The target is an HPt domain-containing protein from Exiguobacterium.

Target sequence: MELSQTPHNALFNEEKLAELHQIASGNKDFLKKIAETYIRQFEAKFPELRRMVLERNHEQIEQLAHLLKGASYSVGLDETAARFHQLEVAGETNETENLEPILDDIEADMRRFDQEWEARLNALS

Starting antibody Fv, numbered sequentially along each chain: VH: QVQLVQSGAEVKKPGSSVKVSCKASGYNEYYNPINWVRQAPGQGLEYLGIILFNFDVTNYNEKFKGRVTITADKSTSTAYMELSSLRSEDTAVYYCARFYTTTKKDKPQESVWGQGTMVTVSS VL: DVVMTQSPLSLPVTLGQPASISCRSSQSLVASNGNNYFYWFQQRPGQSPRRLIYQVSNRDSGVPDRFSGSGSGTDFTLKISRVEAEDVGVYYCMQSLHSPITFGQGTKLEIK

The two are predicted to dock like this:
Amino acid sequence: MELSQTPHNALFNEEKLAELHQIASGNKDFLKKIAETYIRQFEAKFPELRRMVLERNHEQIEQLAHLLKGASYSVGLDETAARFHQLEVAGETNETENLEPILDDIEADMRRFDQEWEARLNALS
Amino acid sequence: QVQLVQSGAEVKKPGSSVKVSCKASGYNEYYNPINWVRQAPGQGLEYLGIILFNFDVTNYNEKFKGRVTITADKSTSTAYMELSSLRSEDTAVYYCARFYTTTKKDKPQESVWGQGTMVTVSS
Amino acid sequence: DVVMTQSPLSLPVTLGQPASISCRSSQSLVASNGNNYFYWFQQRPGQSPRRLIYQVSNRDSGVPDRFSGSGSGTDFTLKISRVEAEDVGVYYCMQSLHSPITFGQGTKLEIK
Repeated sequence: MELSQTPHNALFNEEKLAELHQIASGNKDFLKKIAETYIRQFEAKFPELRRMVLERNHEQIEQLAHLLKGASYSVGLDETAARFHQLEVAGETNETENLEPILDDIEADMRRFDQEWEARLNALS
Repeated sequence: QVQLVQSGAEVKKPGSSVKVSCKASGYNEYYNPINWVRQAPGQGLEYLGIILFNFDVTNYNEKFKGRVTITADKSTSTAYMELSSLRSEDTAVYYCARFYTTTKKDKPQESVWGQGTMVTVSS
Repeated sequence: DVVMTQSPLSLPVTLGQPASISCRSSQSLVASNGNNYFYWFQQRPGQSPRRLIYQVSNRDSGVPDRFSGSGSGTDFTLKISRVEAEDVGVYYCMQSLHSPITFGQGTKLEIK
């Protein structure tokens, strides 16, 4: 059951969604392409990132996290992007232990995104 | 200090194609949208389409669908606009531009335009 | 396509005097968030366009405060409180709520 959530834990940055809607000139097909492209990129790269965390490959952790941070930010997922930033810093500083909880939080965000993005983007019109 | 620098002027025959480049530098945005706009001599502005660099996702003005292709090369930070099946009415200055806005009032708002590329289509 | 109709198309103005340009859209430009996706651009002779006003009334960075925008829905106005020599050029309105983005025909401002 998905009741009204408290505003301070919103998945989406509303200002970023408004910017995206403006960039797309209200074009629903374009907004859909953007969201679907993000999902495909996440699905292609996130399992690889999880594997690199298990292998403690700090360079690949940094590179993959950096890519997914940018993608997440582009679709208004600022807190998800902040979690990828934590992974990026961890890779950069060679402190690659105990990252699994961050990965789990990201996965939870993506389940919410998958459920919510279409309704949320449609509400912008 | 975002800059957009375009390729030089072109003279083309009807039925051919032209590809205009737009090199972006100094940007710090995740999706870096690049719009394409043209202006026929003595005329107003006409929108062609957009590309989002990070996502390699495009959207076109339906008037030009089938003739315009917008692409990006992330390694060189360069966008390209190709217009095919050229006609004399395609003679125009072609601009690339960034002019999206944020709703945050404390952030500076500005547009950035390339210098323009004159494309002349004549026999 | 949304038609953007500017008036006047030619605007001779005495230096130091006010100027006003109207733009009407064939459809409402009010987005679901209450904002109007309406903009003003300036193109000085021989230069690329630049944005002056975003979302009806907000000046871009570096745009003098003698420029102001107003309006809502389908009717919009750009005002210059005191025209200066550097204001010569063509002014375009634009909407970005309805795909494709469309511009007005332009208003040529000249010093008489």

All structures and binding outcomes here are computed predictions, with no measurements behind them.

## Trial 1

Changing heavy-chain tyrosine 30 to threonine, isoleucine 50 to tyrosine and threonine 101 to proline gives a large predicted loss. The original residues contact target Gly70 and Tyr73, Phe30, and Gln22, respectively. The variant cannot be placed reliably, so crowding at Phe30 and loss of the Gln22 hydrogen bonds are only possible causes. The starting sequence remains the working design.

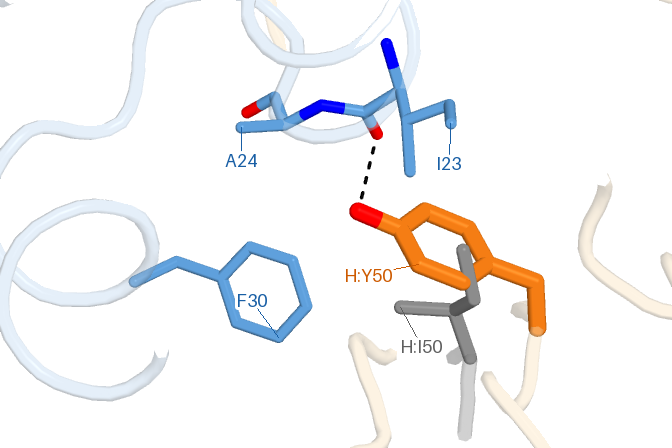
Heavy-chain isoleucine 50 to tyrosine, with the old side chain gray, the new one orange and target Ile23, Ala24 and Phe30 blue. The close-ups each come from a single predicted structure, whose polar contacts are dashed; the text counts only contacts that most of the models share.

## Trial 2

With heavy-chain tyrosine 30 to alanine and threonine 101 to leucine, plus light-chain serine 96 to isoleucine and serine 99 to threonine, predicted affinity falls sharply. Both heavy-chain positions let go of the target. The antibody sits differently, with light-chain Ile96 against target Ala18 and light-chain Thr99 hydrogen-bonded to target Gln22, which apparently does not compensate.

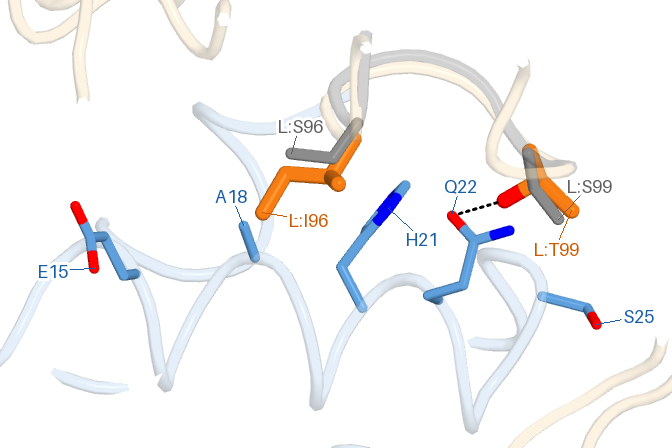
Light-chain serine 96 to isoleucine and serine 99 to threonine near target Ala18 and Gln22, with the old binder overlaid on the new pose.

## Trial 3

Heavy-chain threonine 102 to glutamate and threonine 103 to asparagine, with light-chain histidine 98 to threonine, leave predicted affinity about level. Heavy-chain position 103 loosens from target Glu15. Elsewhere, new hydrogen bonds to target Ser25 and Asn27 may offset those lost to Gln22 and Lys33. The changes are not kept.

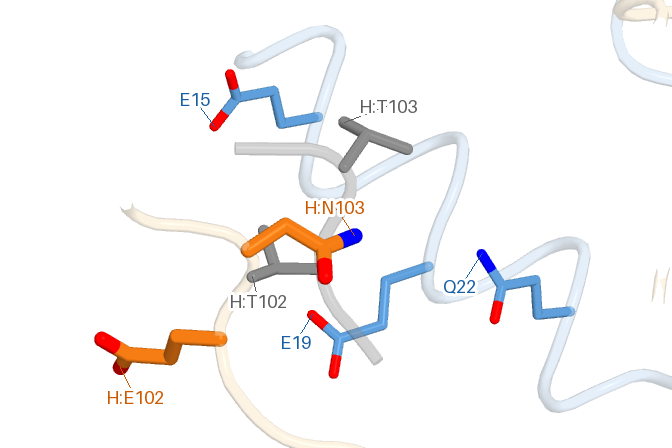
Heavy-chain threonine 102 to glutamate and threonine 103 to asparagine near target Glu15, Glu19 and Gln22, with the old binder overlaid.

## Trial 4

Heavy-chain tyrosine 30 to proline accompanies light-chain serine 32 to isoleucine, tyrosine 37 to isoleucine and serine 96 to histidine. The predicted effect is roughly neutral, and the working design stands. The light chain gives up hydrogen bonds to target His21 and the target's C-terminus. New ones, from heavy-chain Pro30 to target Ser74 and light-chain His96 to target Ser25, may balance this.

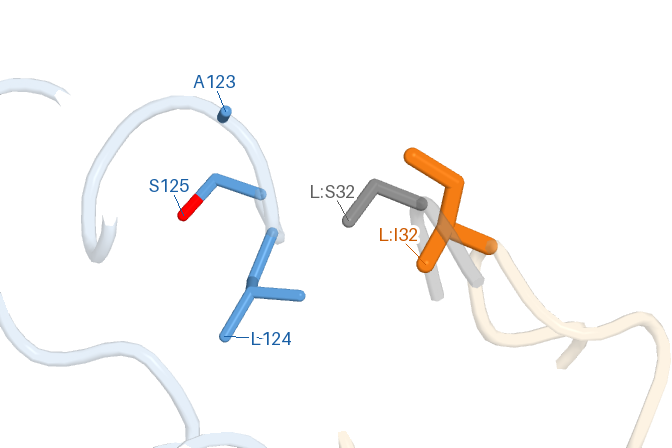
Light-chain serine 32 to isoleucine beside target Ala123, Leu124 and Ser125.

## Trial 5

A variant combining heavy-chain tyrosine 30 to proline and threonine 101 to valine with light-chain tyrosine 37 to methionine is predicted to bind worse. Ring packing against target Gly70 and Tyr73 disappears, as do hydrogen bonds to Gln22 and His21. Unlike in trial 4, no new bonds appear, which may explain the difference.

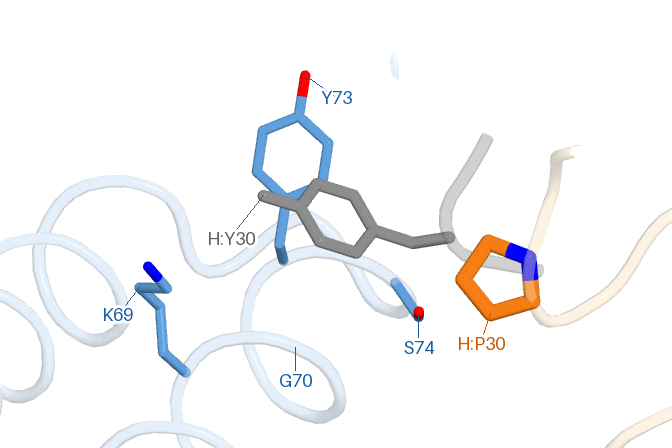
Heavy-chain tyrosine 30 to proline beside target Gly70, Tyr73 and Ser74.

## Trial 6

After heavy-chain tyrosine 30 to tryptophan and tyrosine 31 to phenylalanine, with light-chain serine 99 to arginine, the modelled interaction gets much weaker. Both new rings find contacts around target Ser74, but the antibody shifts. Heavy-chain Pro33, Ile50 and Phe55 separate from target Ile23, Phe30 and Tyr38, respectively, suggesting that the new fit costs hydrophobic packing elsewhere.

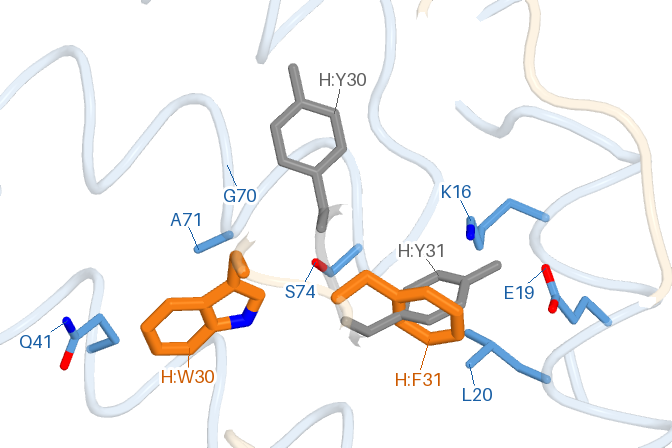
Heavy-chain tyrosine 30 to tryptophan and tyrosine 31 to phenylalanine among target Glu19, Leu20, Gly70, Ala71 and Ser74.

## Trial 7

Heavy-chain lysine 104 to aspartate, with light-chain asparagine 33 to tyrosine and serine 96 to threonine, yields a predicted gain. All three enter the working design.

The contacts explain little. Heavy-chain Asp104 has no stable partner, light-chain Tyr33 only grazes target Glu14 and Arg120, and light-chain Thr96 is as peripheral as the serine was. An added hydrogen bond from light-chain Ser32 to target Ser125 may contribute.

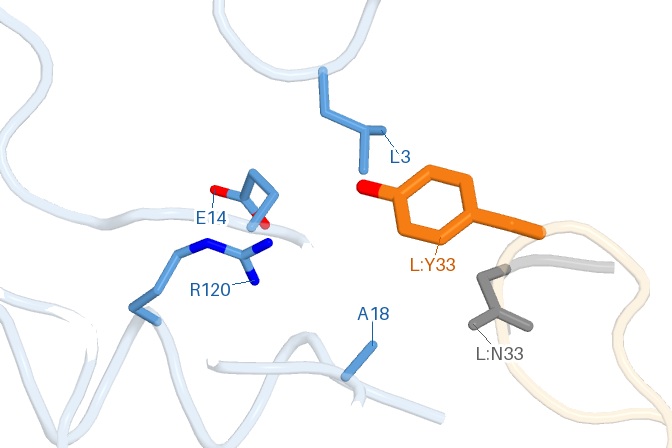
Light-chain asparagine 33 to tyrosine near target Glu14, Ala18 and Arg120.

## Trial 8

The changes are heavy-chain isoleucine 50 to leucine, asparagine 59 to valine and tyrosine 100 to phenylalanine, and the predicted effect is strongly negative. Heavy-chain Val59 and Phe100 still meet the target, but Leu50 leaves target Phe30, hinting that side-chain branching matters there. Heavy-chain Tyr30 also loses contacts it makes in the working design: a hydrogen bond to target Gln41 and packing against Ala71 and Ser74.

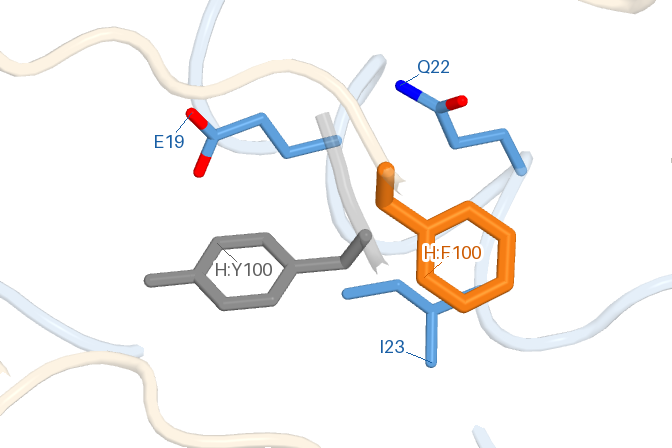
Heavy-chain tyrosine 100 to phenylalanine beside target Glu19, Gln22 and Ile23.

## Trial 9

Changing heavy-chain leucine 52 to threonine, asparagine 54 to histidine, asparagine 59 to alanine and threonine 101 to tyrosine makes predicted affinity fall steeply. The smaller heavy-chain Thr52 no longer reaches target Ile34. Heavy-chain His54 and Tyr101 gain packing but forfeit hydrogen bonds to target Gln41 and Gln22, respectively, probably a poor exchange at these polar amides.

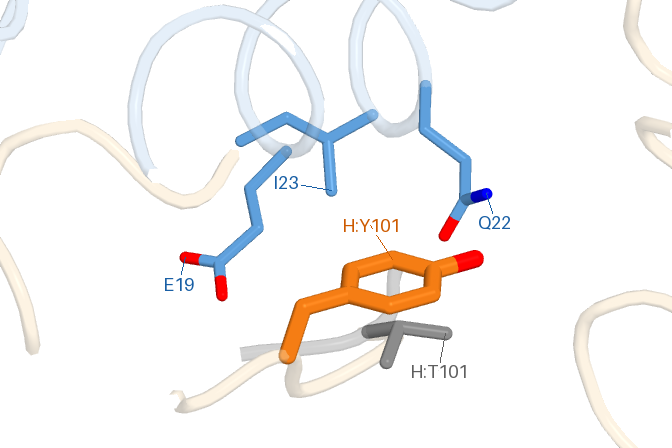
Heavy-chain threonine 101 to tyrosine beside target Glu19, Gln22 and Ile23.

## Trial 10

With heavy-chain leucine 52 to valine and phenylalanine 55 to histidine, plus light-chain histidine 98 to threonine, the antibody is predicted to bind far worse. Heavy-chain Val52 loses target Ile34, while heavy-chain His55 hydrogen-bonds to target Ser74 but leaves Tyr38 and Gln41. The light-chain contact stays marginal, so reduced hydrophobic coverage by CDR-H2 is a plausible cause.

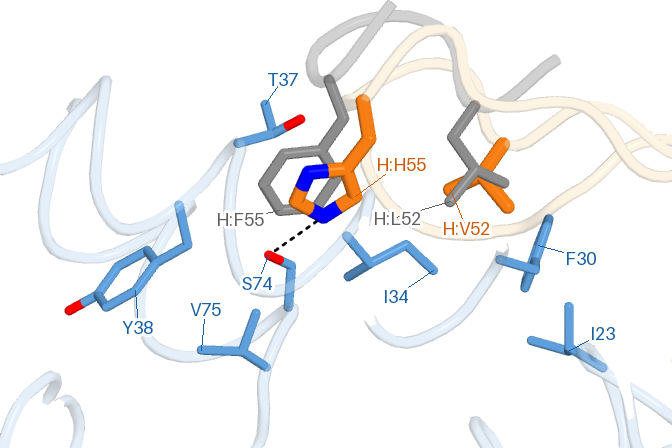
Heavy-chain leucine 52 to valine and phenylalanine 55 to histidine among target Phe30, Ile34, Tyr38 and Ser74.

## Trial 11

Heavy-chain tyrosine 31 to serine, tyrosine 100 to lysine and threonine 103 to histidine, with light-chain tyrosine 39 to histidine, produce a large predicted loss. All three heavy-chain positions lose target Glu19, and the rings covering target Leu20 and Ile23 are gone. New hydrogen bonds to target Ser74 and Gln22 seem too little to replace them.

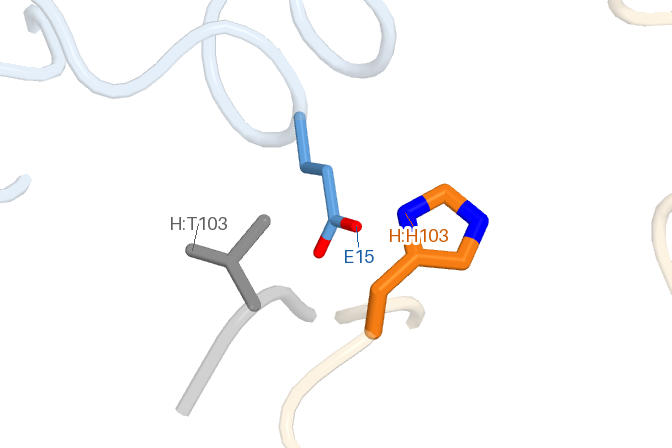
Heavy-chain threonine 103 to histidine near target Glu15, with the old binder overlaid on the new pose.

## Trial 12

Heavy-chain tyrosine 100 to phenylalanine now joins light-chain threonine 96 to alanine and isoleucine 101 to phenylalanine. The modelled interaction gets far weaker. Heavy-chain Phe100 leaves target Glu19 and Ile23, and light-chain Phe101 only brushes the surface. Heavy-chain Phe100 stays engaged in trial 8, so the missing hydroxyl alone may not explain its detachment.

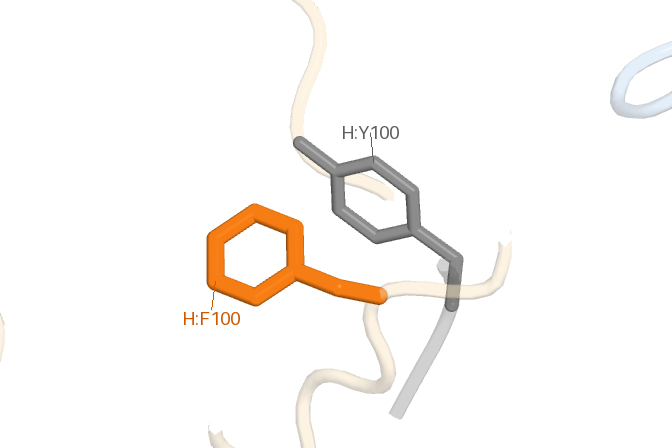
Heavy-chain tyrosine 100 to phenylalanine, with the old binder overlaid on the new pose.

## Trial 13

For heavy-chain tyrosine 31 to tryptophan and proline 33 to isoleucine, with light-chain alanine 31 to valine, the predicted effect is strongly negative. Heavy-chain Ile33 still meets target Ile23, but heavy-chain Trp31 keeps none of the tyrosine's contacts with target Glu19, Leu20, Ile23 and Ser74. The indole may be too large, or losing proline may reshape CDR-H1.

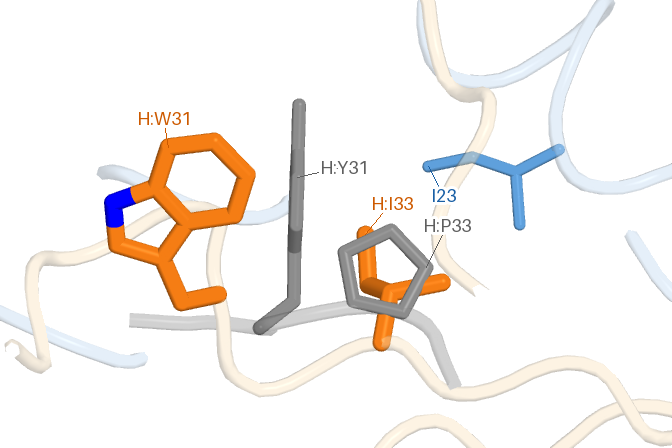
Heavy-chain tyrosine 31 to tryptophan and proline 33 to isoleucine with target Ile23, the old binder overlaid on the new pose.

## Trial 14

With heavy-chain tyrosine 31 to isoleucine and threonine 101 to valine, plus light-chain serine 32 to isoleucine and threonine 96 to glutamine, predicted affinity rises. The working design takes all four.

Light-chain Ile32 trades hydrogen bonds at target Ser125 for packing against Ala18, His21 and Leu124. The longer light-chain Gln96 hydrogen-bonds to the backbone of target Gln22, while heavy-chain Val101 rests against that residue and retains its own backbone hydrogen bond. Together these probably outweigh the faint contacts of heavy-chain Ile31, though no change is tested alone.

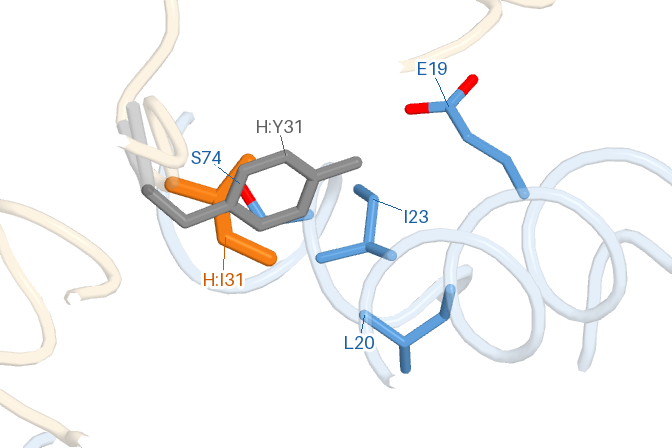
Heavy-chain tyrosine 31 to isoleucine near target Glu19, Leu20, Ile23 and Ser74.

## Trial 15

Heavy-chain asparagine 54 to phenylalanine, threonine 58 to valine and threonine 103 to glutamine, with light-chain tyrosine 39 to histidine, bring a predicted loss. Heavy-chain Phe54 takes over target Leu67 and Ala71, possibly displacing heavy-chain Tyr30, and both positions lose hydrogen bonds to target Gln41. Heavy-chain Gln103 also lacks the threonine's bonds to target Glu19.

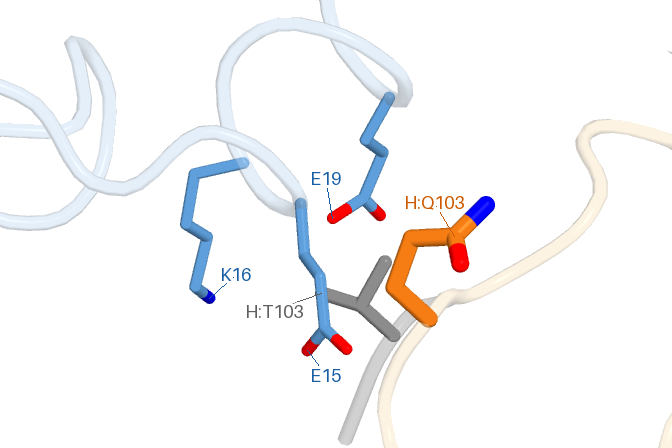
Heavy-chain threonine 103 to glutamine beside target Glu15, Lys16 and Glu19.

## Trial 16

A variant with heavy-chain isoleucine 31 to serine and threonine 102 to arginine, plus light-chain tyrosine 33 to arginine, is predicted to bind much worse. In the working design, light-chain Tyr33 hydrogen-bonds to target Glu14 and Arg120. An arginine there might repel the latter, but no dependable arrangement emerges to check this.

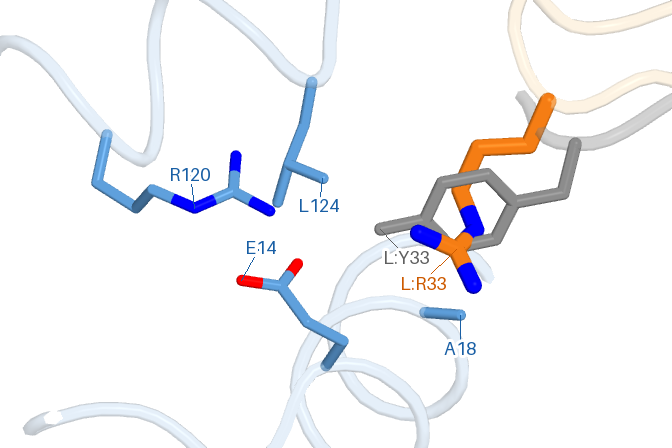
Light-chain tyrosine 33 to arginine near target Glu14, Ala18 and Arg120, with the variant overlaid on the earlier pose.

## Trial 17

After heavy-chain valine 101 to asparagine and threonine 103 to isoleucine, with light-chain isoleucine 32 to leucine, the modelled interaction gets weaker. Light-chain Leu32 keeps the same partners, pointing to CDR-H3 as the likelier cause. That loop loses hydrogen bonds to target Glu19 and Gln22, and heavy-chain Tyr100 comes away from target Glu19 and Ile23.

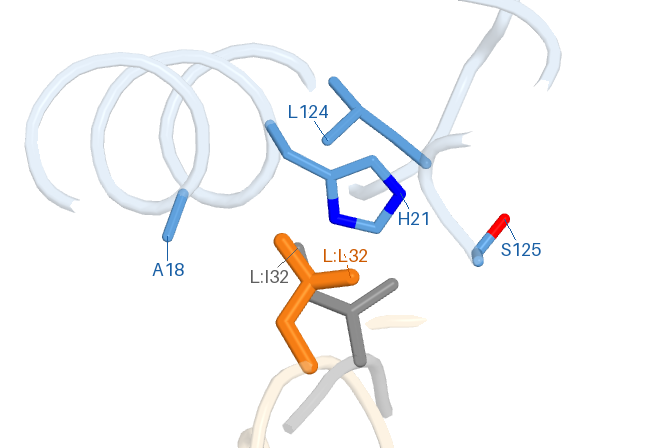
Light-chain isoleucine 32 to leucine among target Ala18, His21 and Leu124.

## Final design

The best design is that of trial 14, predicted to bind far better than the start. It carries heavy-chain Ile31, Val101 and Asp104 and light-chain Ile32, Tyr33 and Gln96.

Final sequence: VH: QVQLVQSGAEVKKPGSSVKVSCKASGYNEYINPINWVRQAPGQGLEYLGIILFNFDVTNYNEKFKGRVTITADKSTSTAYMELSSLRSEDTAVYYCARFYVTTDKDKPQESVWGQGTMVTVSS VL: DVVMTQSPLSLPVTLGQPASISCRSSQSLVAIYGNNYFYWFQQRPGQSPRRLIYQVSNRDSGVPDRFSGSGSGTDFTLKISRVEAEDVGVYYCMQQLHSPITFGQGTKLEIK

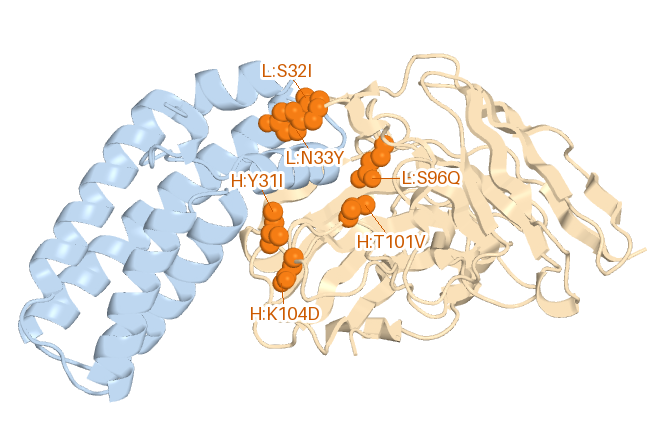
The final complex, with the target pale blue, the binder pale orange and side chains that differ from the start as orange spheres.

The predictions favor a hydrophobic heavy-chain surface: aliphatic Ile50, Leu52 and Val57 around target Phe30 and Ile34, and aromatic Phe55 against target Thr37 and Tyr38. Heavy-chain Tyr30 covers target Leu67, Gly70 and Ala71 and joins heavy-chain Asn54 in hydrogen-bonding to target Gln41.

Along the target helix from Glu14 to Ile23, they favor heavy-chain Tyr100 for ring packing, compact Val101 at target Gln22 and hydroxyl-bearing Thr103 at target Glu19. On the light chain, they favor a hydrophobic residue at 32, hydrogen-bonding tyrosines at 33 and 37, and a long, polar glutamine at 96.

Because changes come in groups, what to avoid is also inferred. Predicted losses accompany a smaller heavy-chain residue at 52, a polar one at 55, rings at 54 or 101, and each tested replacement of heavy-chain Ile50 or Tyr100. New contacts seldom seem to repay disturbing heavy-chain Tyr30 or the CDR-H3 hydrogen bonds to target Glu19 and Gln22.